# A helical minibinder against a DPANN histidine kinase

A phenylalanine with a lysine as its next neighbour marks the binding site on this target, a histidine kinase from the DPANN group (the sequence may be a single domain). The pair typifies a largely helical surface where hydrophobic and charged side chains lie close together.

Target sequence: MADAYKVGDIMVRDVLTVEPHTKLLDCAKKMAEKKVGCLVIVIDDQVKGMLTEQDLARKVVAQEIDAASTPVSEIMSVSITTIEPERDIRDAIQLMGANEIKHLPVLVEGKLAGIITFKDIIKIEPALIELLSFKSAN

Starting minibinder, 92 residues: SLGLDLLEDFLFVFLKFMRNDDMSEEDKATARRLFNAAMPKIRELLRLNEEVARRKAAGELSEAEEAAKRAELERKDREAVVEYDKFRDFVN

Predicted structure:
Amino acid sequence: MADAYKVGDIMVRDVLTVEPHTKLLDCAKKMAEKKVGCLVIVIDDQVKGMLTEQDLARKVVAQEIDAASTPVSEIMSVSITTIEPERDIRDAIQLMGANEIKHLPVLVEGKLAGIITFKDIIKIEPALIELLSFKSAN
Amino acid sequence: SLGLDLLEDFLFVFLKFMRNDDMSEEDKATARRLFNAAMPKIRELLRLNEEVARRKAAGELSEAEEAAKRAELERKDREAVVEYDKFRDFVN
């Protein structure tokens, strides 16, 4: 077994969250203020969607969407891949690669507990990404 | 920080490419070769950036030394980007 890191060891517990009616401009301001690249849309800690800085660039700014008047629910990604905190970070990396995503909400009993990101993993264990990439593992 | 965004993008694109079952073994071998050519330059960029940050925090760099290190960082970044671009051109 490689490194003993679990998702719960790496995840950020203070997740930036908003409700579905929050305007995109406010979402962008919150991401900038918290210095995070994504937020999670929730109702009562249940994940309803995600929004990333890349989404803001590609789906909002490039599409000339009025961020001040448009709720995040109109733009957010709703097909959300999640993971549990007890899973090995190798499982997180494999899910990120397979689904082409850099952010995974972490759930405990169906409720949002944290978020694990590709950037946070590479800050700690960049060699693990290389290893898993060379193995082409499933 | 300088180089981290490049590292993140490079590693993510490489991970996606190597997990794509539609890619031939020949294509994967080419991707590995390009990865192996680029990664040492990216690692050196990150090492130098960390060294400069550490020495600056410790008060070990004059203004002239800091300027020289910044110039070296920019050159190393350019060298890493050249190799990264070869990889990105191949996988796109």

All structures and effects on binding reported here come from computation, not experiment.

Binder helix 1 supplies most of the starting interface, running from target Lys119 and Ile122 past Phe118 toward Gly97 and Ser133. Binder helix 2 meets target Glu130 and Phe134. Each variant is built on, and compared with, the best design so far.

## Helix 1 around target Phe118 and Lys119

Given E8P+F12L, predicted binding drops sharply. In the starting design, binder Glu8 lies against target Phe118 and Ile122 and forms a salt bridge with Lys119, while binder Phe12 nestles among target Met96, Glu100, Ile101, Lys102 and Phe118. The variant has no reliable bound model. Proline removes the charge and may distort the helix, and leucine offers less surface than the ring, so either could be responsible.

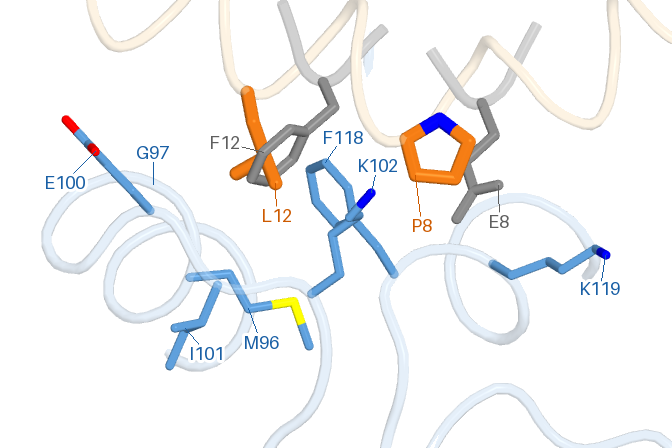
E8P+F12L near target Met96, Lys102, Phe118 and Lys119, with old side chains gray, new ones orange and target residues blue. These views use one predicted model apiece and draw its polar contacts as dashes; only those that persist from model to model count as bonds in the text.

For F12R+F35H, the predicted outcome is a large loss of affinity. Binder Phe35, on helix 2, originally rests on target Glu130 and Phe134, so both contacting helices trade a phenylalanine for something more polar. The binder cannot be placed with confidence, but arginine at position 12 is plausibly a poor neighbour for the positive target Lys102.

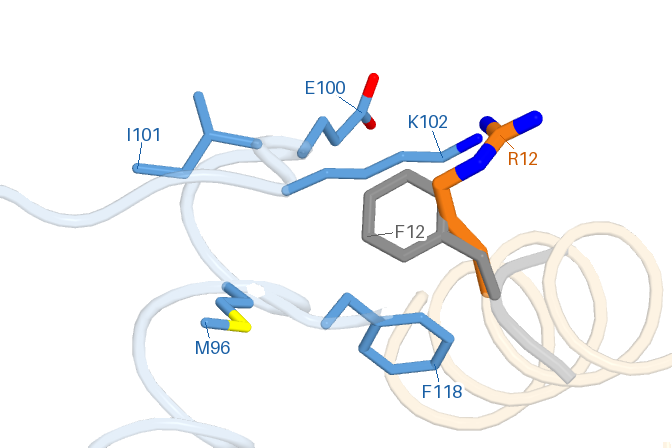
F12R laid onto the earlier design's pose, beside target Met96, Glu100, Ile101, Lys102 and Phe118.

Following L7V+E8Q, the binder is expected to bind far more weakly. Binder Leu7 originally touches target Ile122, which the shorter valine may not reach. Glutamine keeps the size of binder Glu8 but cannot form its salt bridge. Charge may therefore matter, although the paired mutations and an uncertain complex leave this unproven.

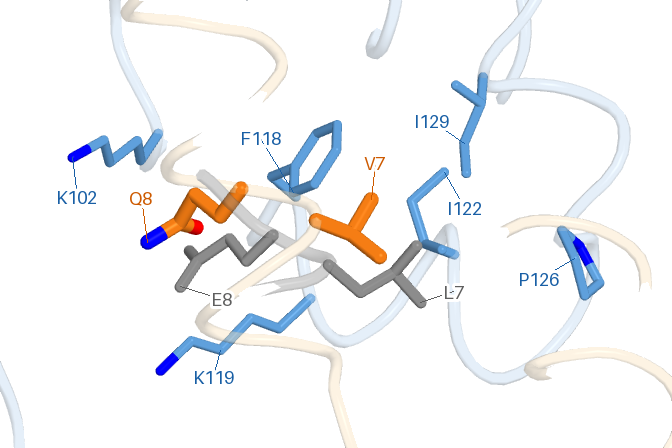
L7V+E8Q with target Phe118, Lys119, Ile122 and Pro126.

The computed verdict on E8K+L11M+F12H is a large loss. Binder Leu11 originally occupies a hydrophobic patch formed by target Phe118, Ile122 and Ile129. No dependable pose emerges. Methionine retains the nonpolar character, whereas lysine may repel target Lys119 and histidine gives position 12 a smaller, more polar ring.

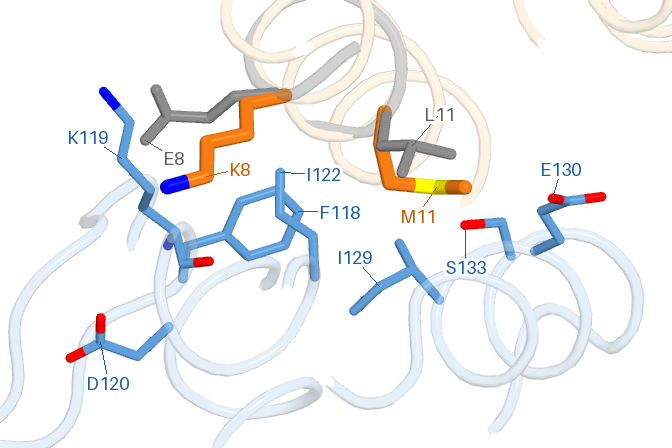
E8K and L11M laid onto the earlier design's pose, near target Phe118, Lys119, Ile122 and Ile129.

Under E8D+F12E, modelled binding is much worse. The new contacts are uncertain, but keeping a negative charge at binder position 8 is not sufficient in this combination. Aspartate has less reach toward target Lys119, and glutamate at position 12 would put a charge where a ring lay against target Phe118.

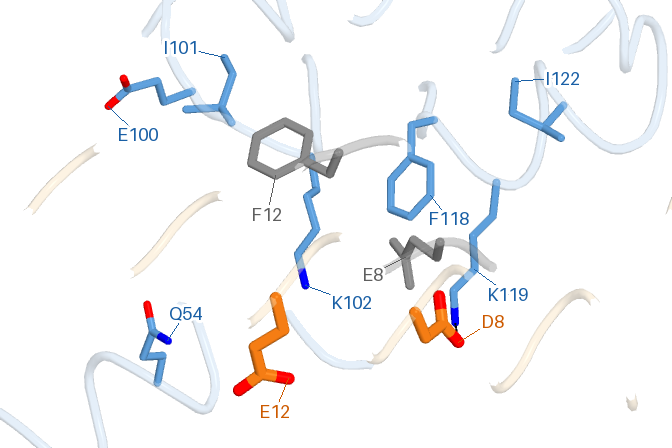
E8D+F12E with target Glu100, Lys102, Phe118 and Lys119.

The L11M+L15F variant is predicted to bind about as strongly as the starting design. Binder Met11 keeps the leucine's partners and adds target Pro126 and Glu130. Binder Phe15 keeps target Ile93, Gly97 and Ser133 and adds Leu132. Elsewhere, binder Asp9 gains a salt bridge to target Lys102, but other contacts lapse, including that of binder Glu8 with target Phe118. These hydrophobic replacements seem tolerated without net benefit, and the starting design remains the best so far.

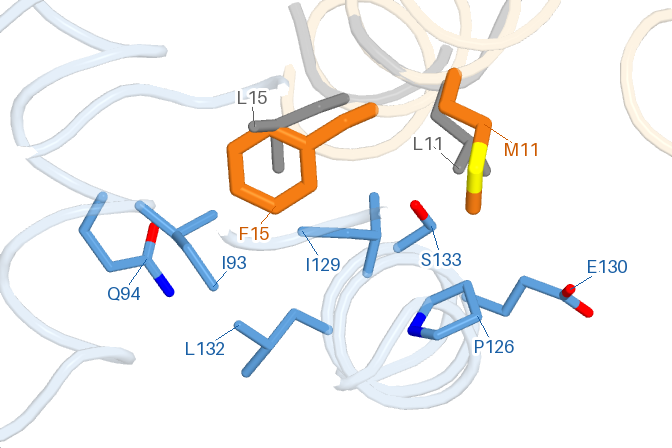
L11M+L15F with target Ile93, Pro126, Ile129, Leu132 and Ser133.

## Both helices along the target face from Ile93 to Phe134

Given N36E+M39F, predicted binding rises. On binder helix 2, Met39 only grazes target Glu130, whereas Phe39 lies against Pro126, Ala127 and Glu130. Binder position 36 just brushes target Phe134 before and after. The broad ring is thus the likelier source of the gain, although neither mutation is tested alone. Binder Arg43 loses its salt bridge to target Glu130, and binder Phe35 loses target Phe134, while helix 1 picks up contacts with target Lys119 and Ala98. Both mutations are carried forward.

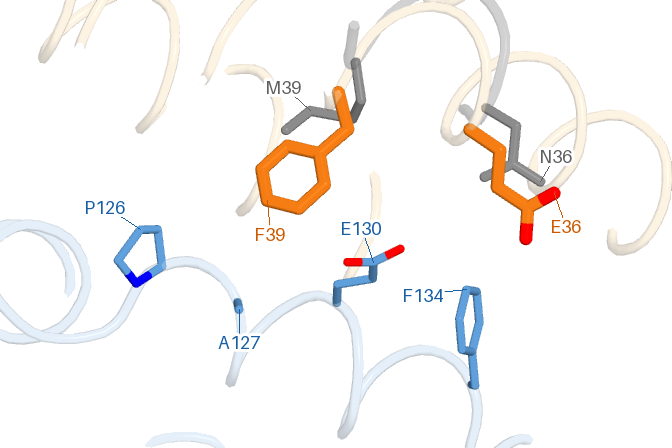
N36E+M39F with target Pro126, Ala127, Glu130 and Phe134.

For L7F+F12T, the prediction is a steep loss of affinity. Binder Leu7 now only skims target Ile122 and Pro126, while binder Phe12 still covers target Glu100, Ile101, Lys102 and Phe118. The variant yields no trustworthy complex. Small, polar threonine probably cannot fill that space, and a ring at position 7 does not rescue the design.

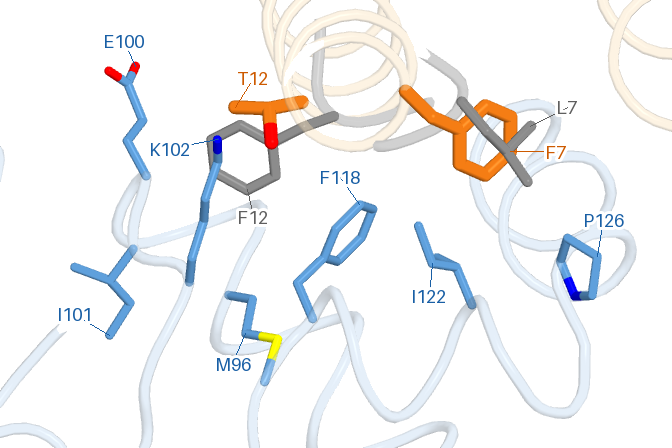
L7F+F12T laid onto the earlier design's pose, near target Ile101, Phe118, Ile122 and Pro126.

Following L11I+K16H+M18Q, the binder is modelled to bind more weakly. Its pose shifts, with binder Ile11 keeping target Phe118 and Ile122 but exchanging Pro126 and Ile129 for Leu128. Binder position 16 trades contact with target Glu100 for a hydrogen bond to the Gly97 backbone, and position 18 lets go of target Ser133. New contacts with target Leu132 apparently fail to offset the losses, which include those of binder Leu4 with target Ile122 and Lys123.

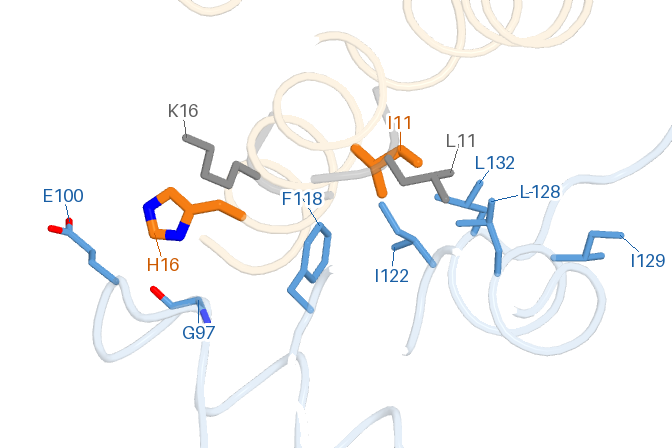
L11I and K16H with target Gly97, Glu100, Phe118, Ile122 and Leu128.

The computed verdict on E8Q+M18E is a heavy loss. Glutamine again removes the charge that pairs with target Lys119, and glutamate replaces the binder methionine that rests on target Ser133. No bound geometry is secure, but a second large drop involving E8Q adds to the case for binder Glu8.

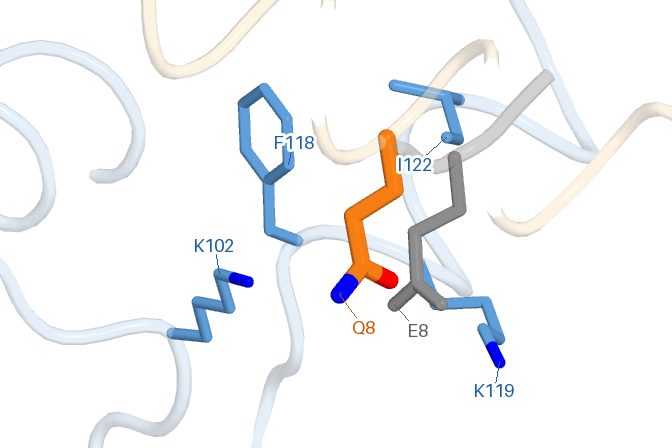
E8Q with target Lys102, Phe118, Lys119 and Ile122.

Under L11V+M18D+R32Q, predicted binding is far worse. The mutations shorten the binder side chains that reach the target's Phe118 patch, Ser133 and Phe134, respectively. Valine and aspartate also favor helices less than the residues they replace. Without a credible pose, lost packing and a weakened helix both remain possible explanations.

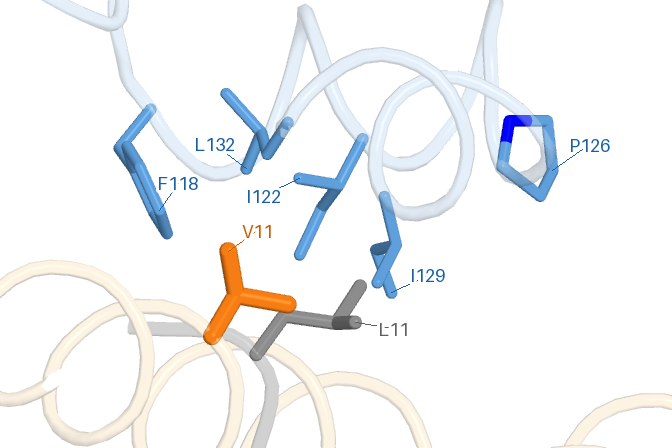
L11V with target Phe118, Ile122, Pro126 and Ile129.

The L15S+F39L variant is expected to bind much less strongly. Serine removes most of the nonpolar surface that binder Leu15 presents to target Ile93 and Gly97, and leucine removes the ring over target Pro126. The complex is poorly defined, and either change could account for the drop. The N36E+M39F design remains the best so far.

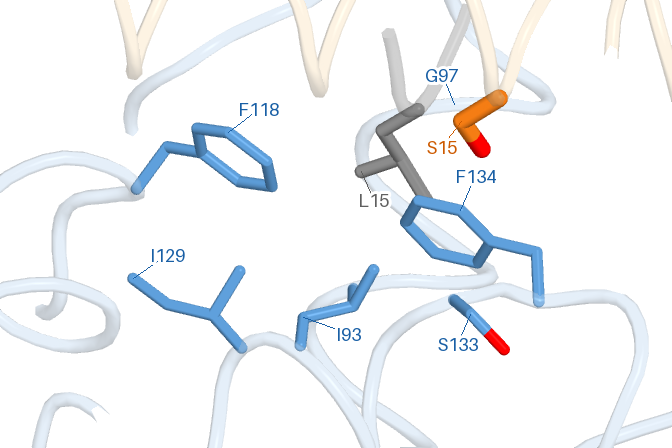
L15S with target Ile93, Gly97, Phe118 and Ser133.

## The flanks of helix 1

Given L2P+F10L+F14I, computed binding rises. Binder positions 2 and 10 have no lasting contact with the target in either form, and binder Ile14 keeps target Phe134 while giving up Ser133. Binder Met18 and Phe35 now also reach target Phe134, although binder Phe39 loses target Ala127. A smaller residue at position 14 may let its neighbours close in, but its contribution is not isolated. All three mutations are carried forward.

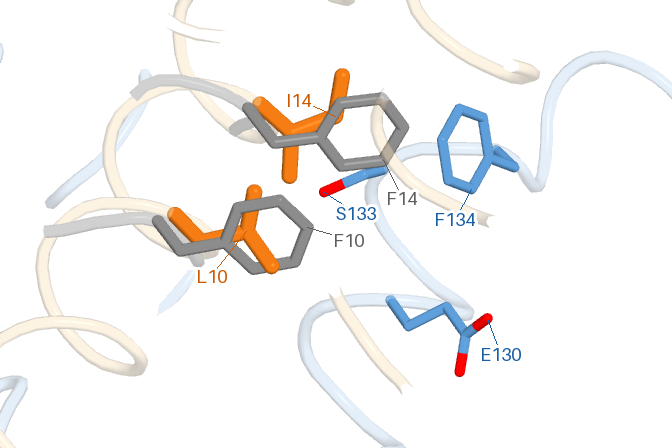
F10L and F14I with target Glu130, Ser133 and Phe134.

For L11I+K16I+R19E, the predicted outcome is a large loss of affinity. Binder Arg19 hydrogen-bonds to target Gln94 and touches Gly97, whereas Glu19 holds no stable contact. Binder Ile11 loses target Pro126, as it did in the earlier L11I variant, while Ile16 still meets target Glu100. A salt bridge between binder Glu8 and target Lys102 also disappears. Branching near the backbone at position 11 and charge reversal at position 19 may both contribute.

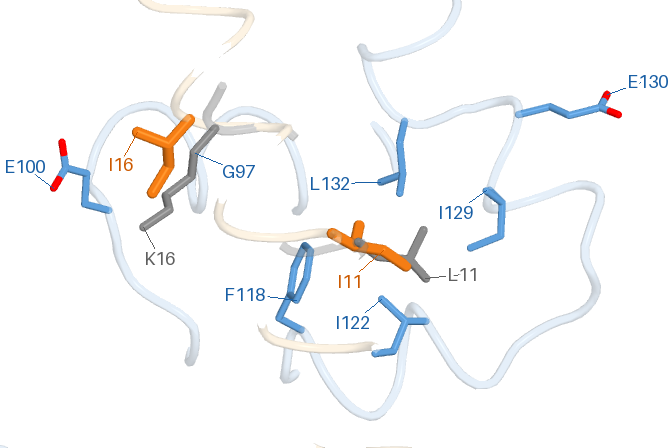
L11I and K16I with target Gly97, Glu100, Phe118, Ile122 and Ile129.

## The scaffold behind the interface

Following V13P+L46V+N49E, the binder is predicted to bind more strongly. Binder position 13 is on helix 1, and positions 46 and 49 are on helix 2. None engages the target steadily before or after, so the contacts do not explain the gain. Proline usually disrupts a helix, which makes this a poor basis for a general rule. The variant becomes the best design so far.

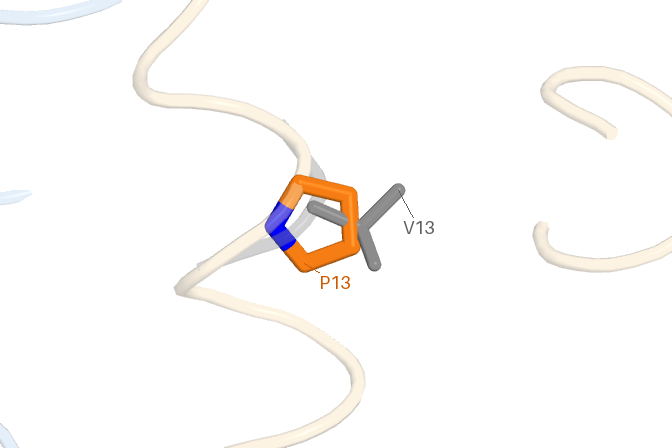
V13P in the binder, with no target residue close enough to be drawn.

The computed verdict on A37V+R47A+F90H is a large loss. Binder Ala37 and Arg47 on helix 2 and Phe90 on helix 3 make no persistent target contact, yet the variant cannot be positioned reliably. An effect on the binder's own fold is possible, but the interface contacts offer no explanation.

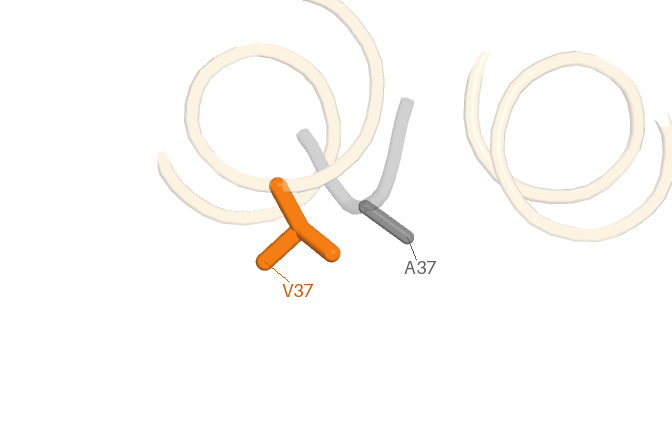
A37V in the binder, with no target residue near enough to appear.

Under E25A+R47A, modelled binding is much worse. Both mutations remove charges from binder helix 2 at positions that do not hold the target, and the bound arrangement becomes uncertain. The recurrence of R47A suggests a structural role for binder Arg47, although it is never changed alone. Neither mutation is kept.

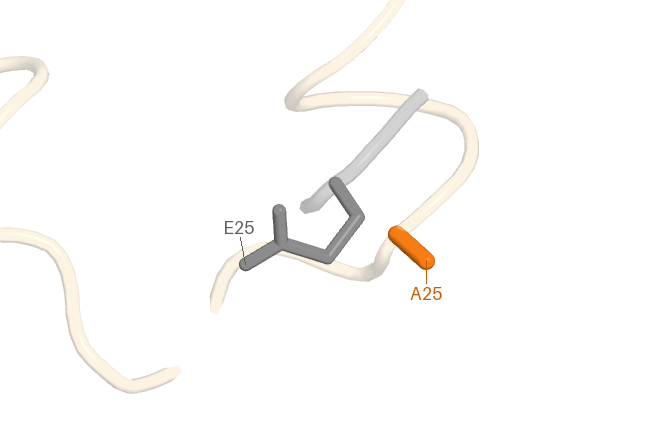
E25A in the binder, too far from the target for any of its residues to be drawn.

## The interface as a whole

The best design overall carries L2P+F10L+V13P+F14I+N36E+M39F+L46V+N49E. It is predicted to bind far better than the starting design, and its interface is modelled with confidence.

Final sequence: SPGLDLLEDLLFPILKFMRNDDMSEEDKATARRLFEAAFPKIRELVRLEEEVARRKAAGELSEAEEAAKRAELERKDREAVVEYDKFRDFVN

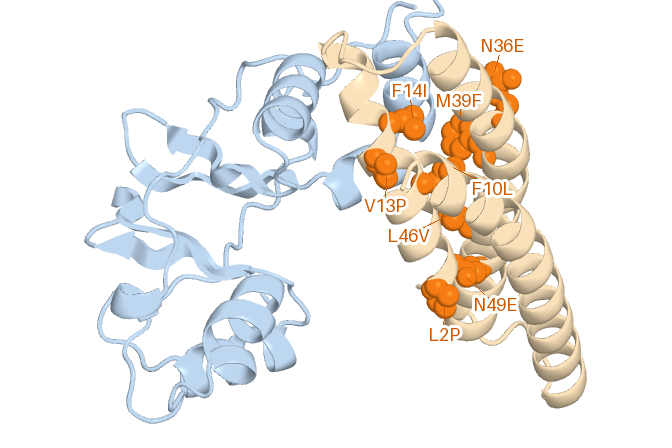
The final complex, with the target pale blue, the binder pale orange and side chains that differ from the start as orange spheres.

The predictions favor a hydrophobic stripe along binder helix 1, edged with acidic residues. Binder Leu4, Leu7 and Leu11 cover target Ile122, binder Phe12 lies between target Phe118 and the loop from Glu100 to Lys102, and binder Leu15 meets target Ile93 and Gly97. Binder Asp5 and Glu8 both pair with target Lys119. On helix 2, an aromatic ring at position 39 suits target Pro126 and Glu130, while binder Arg32 and Phe35 join Ile14 around target Phe134.

Because every variant combines mutations, preferences at single binder positions are inferences. The predictions favor glutamate at 8, phenylalanine at 12 and 39, and sizeable hydrophobic residues at 11 and 15, where methionine and phenylalanine together are tolerated. They disfavor variants that shorten, neutralize or reverse the acid at 8, replace the phenylalanine at 12, put isoleucine or valine at 11, make 15 or 18 polar, or reverse the charge at 19. They also favor keeping binder Arg47, even though it has no steady hold on the target.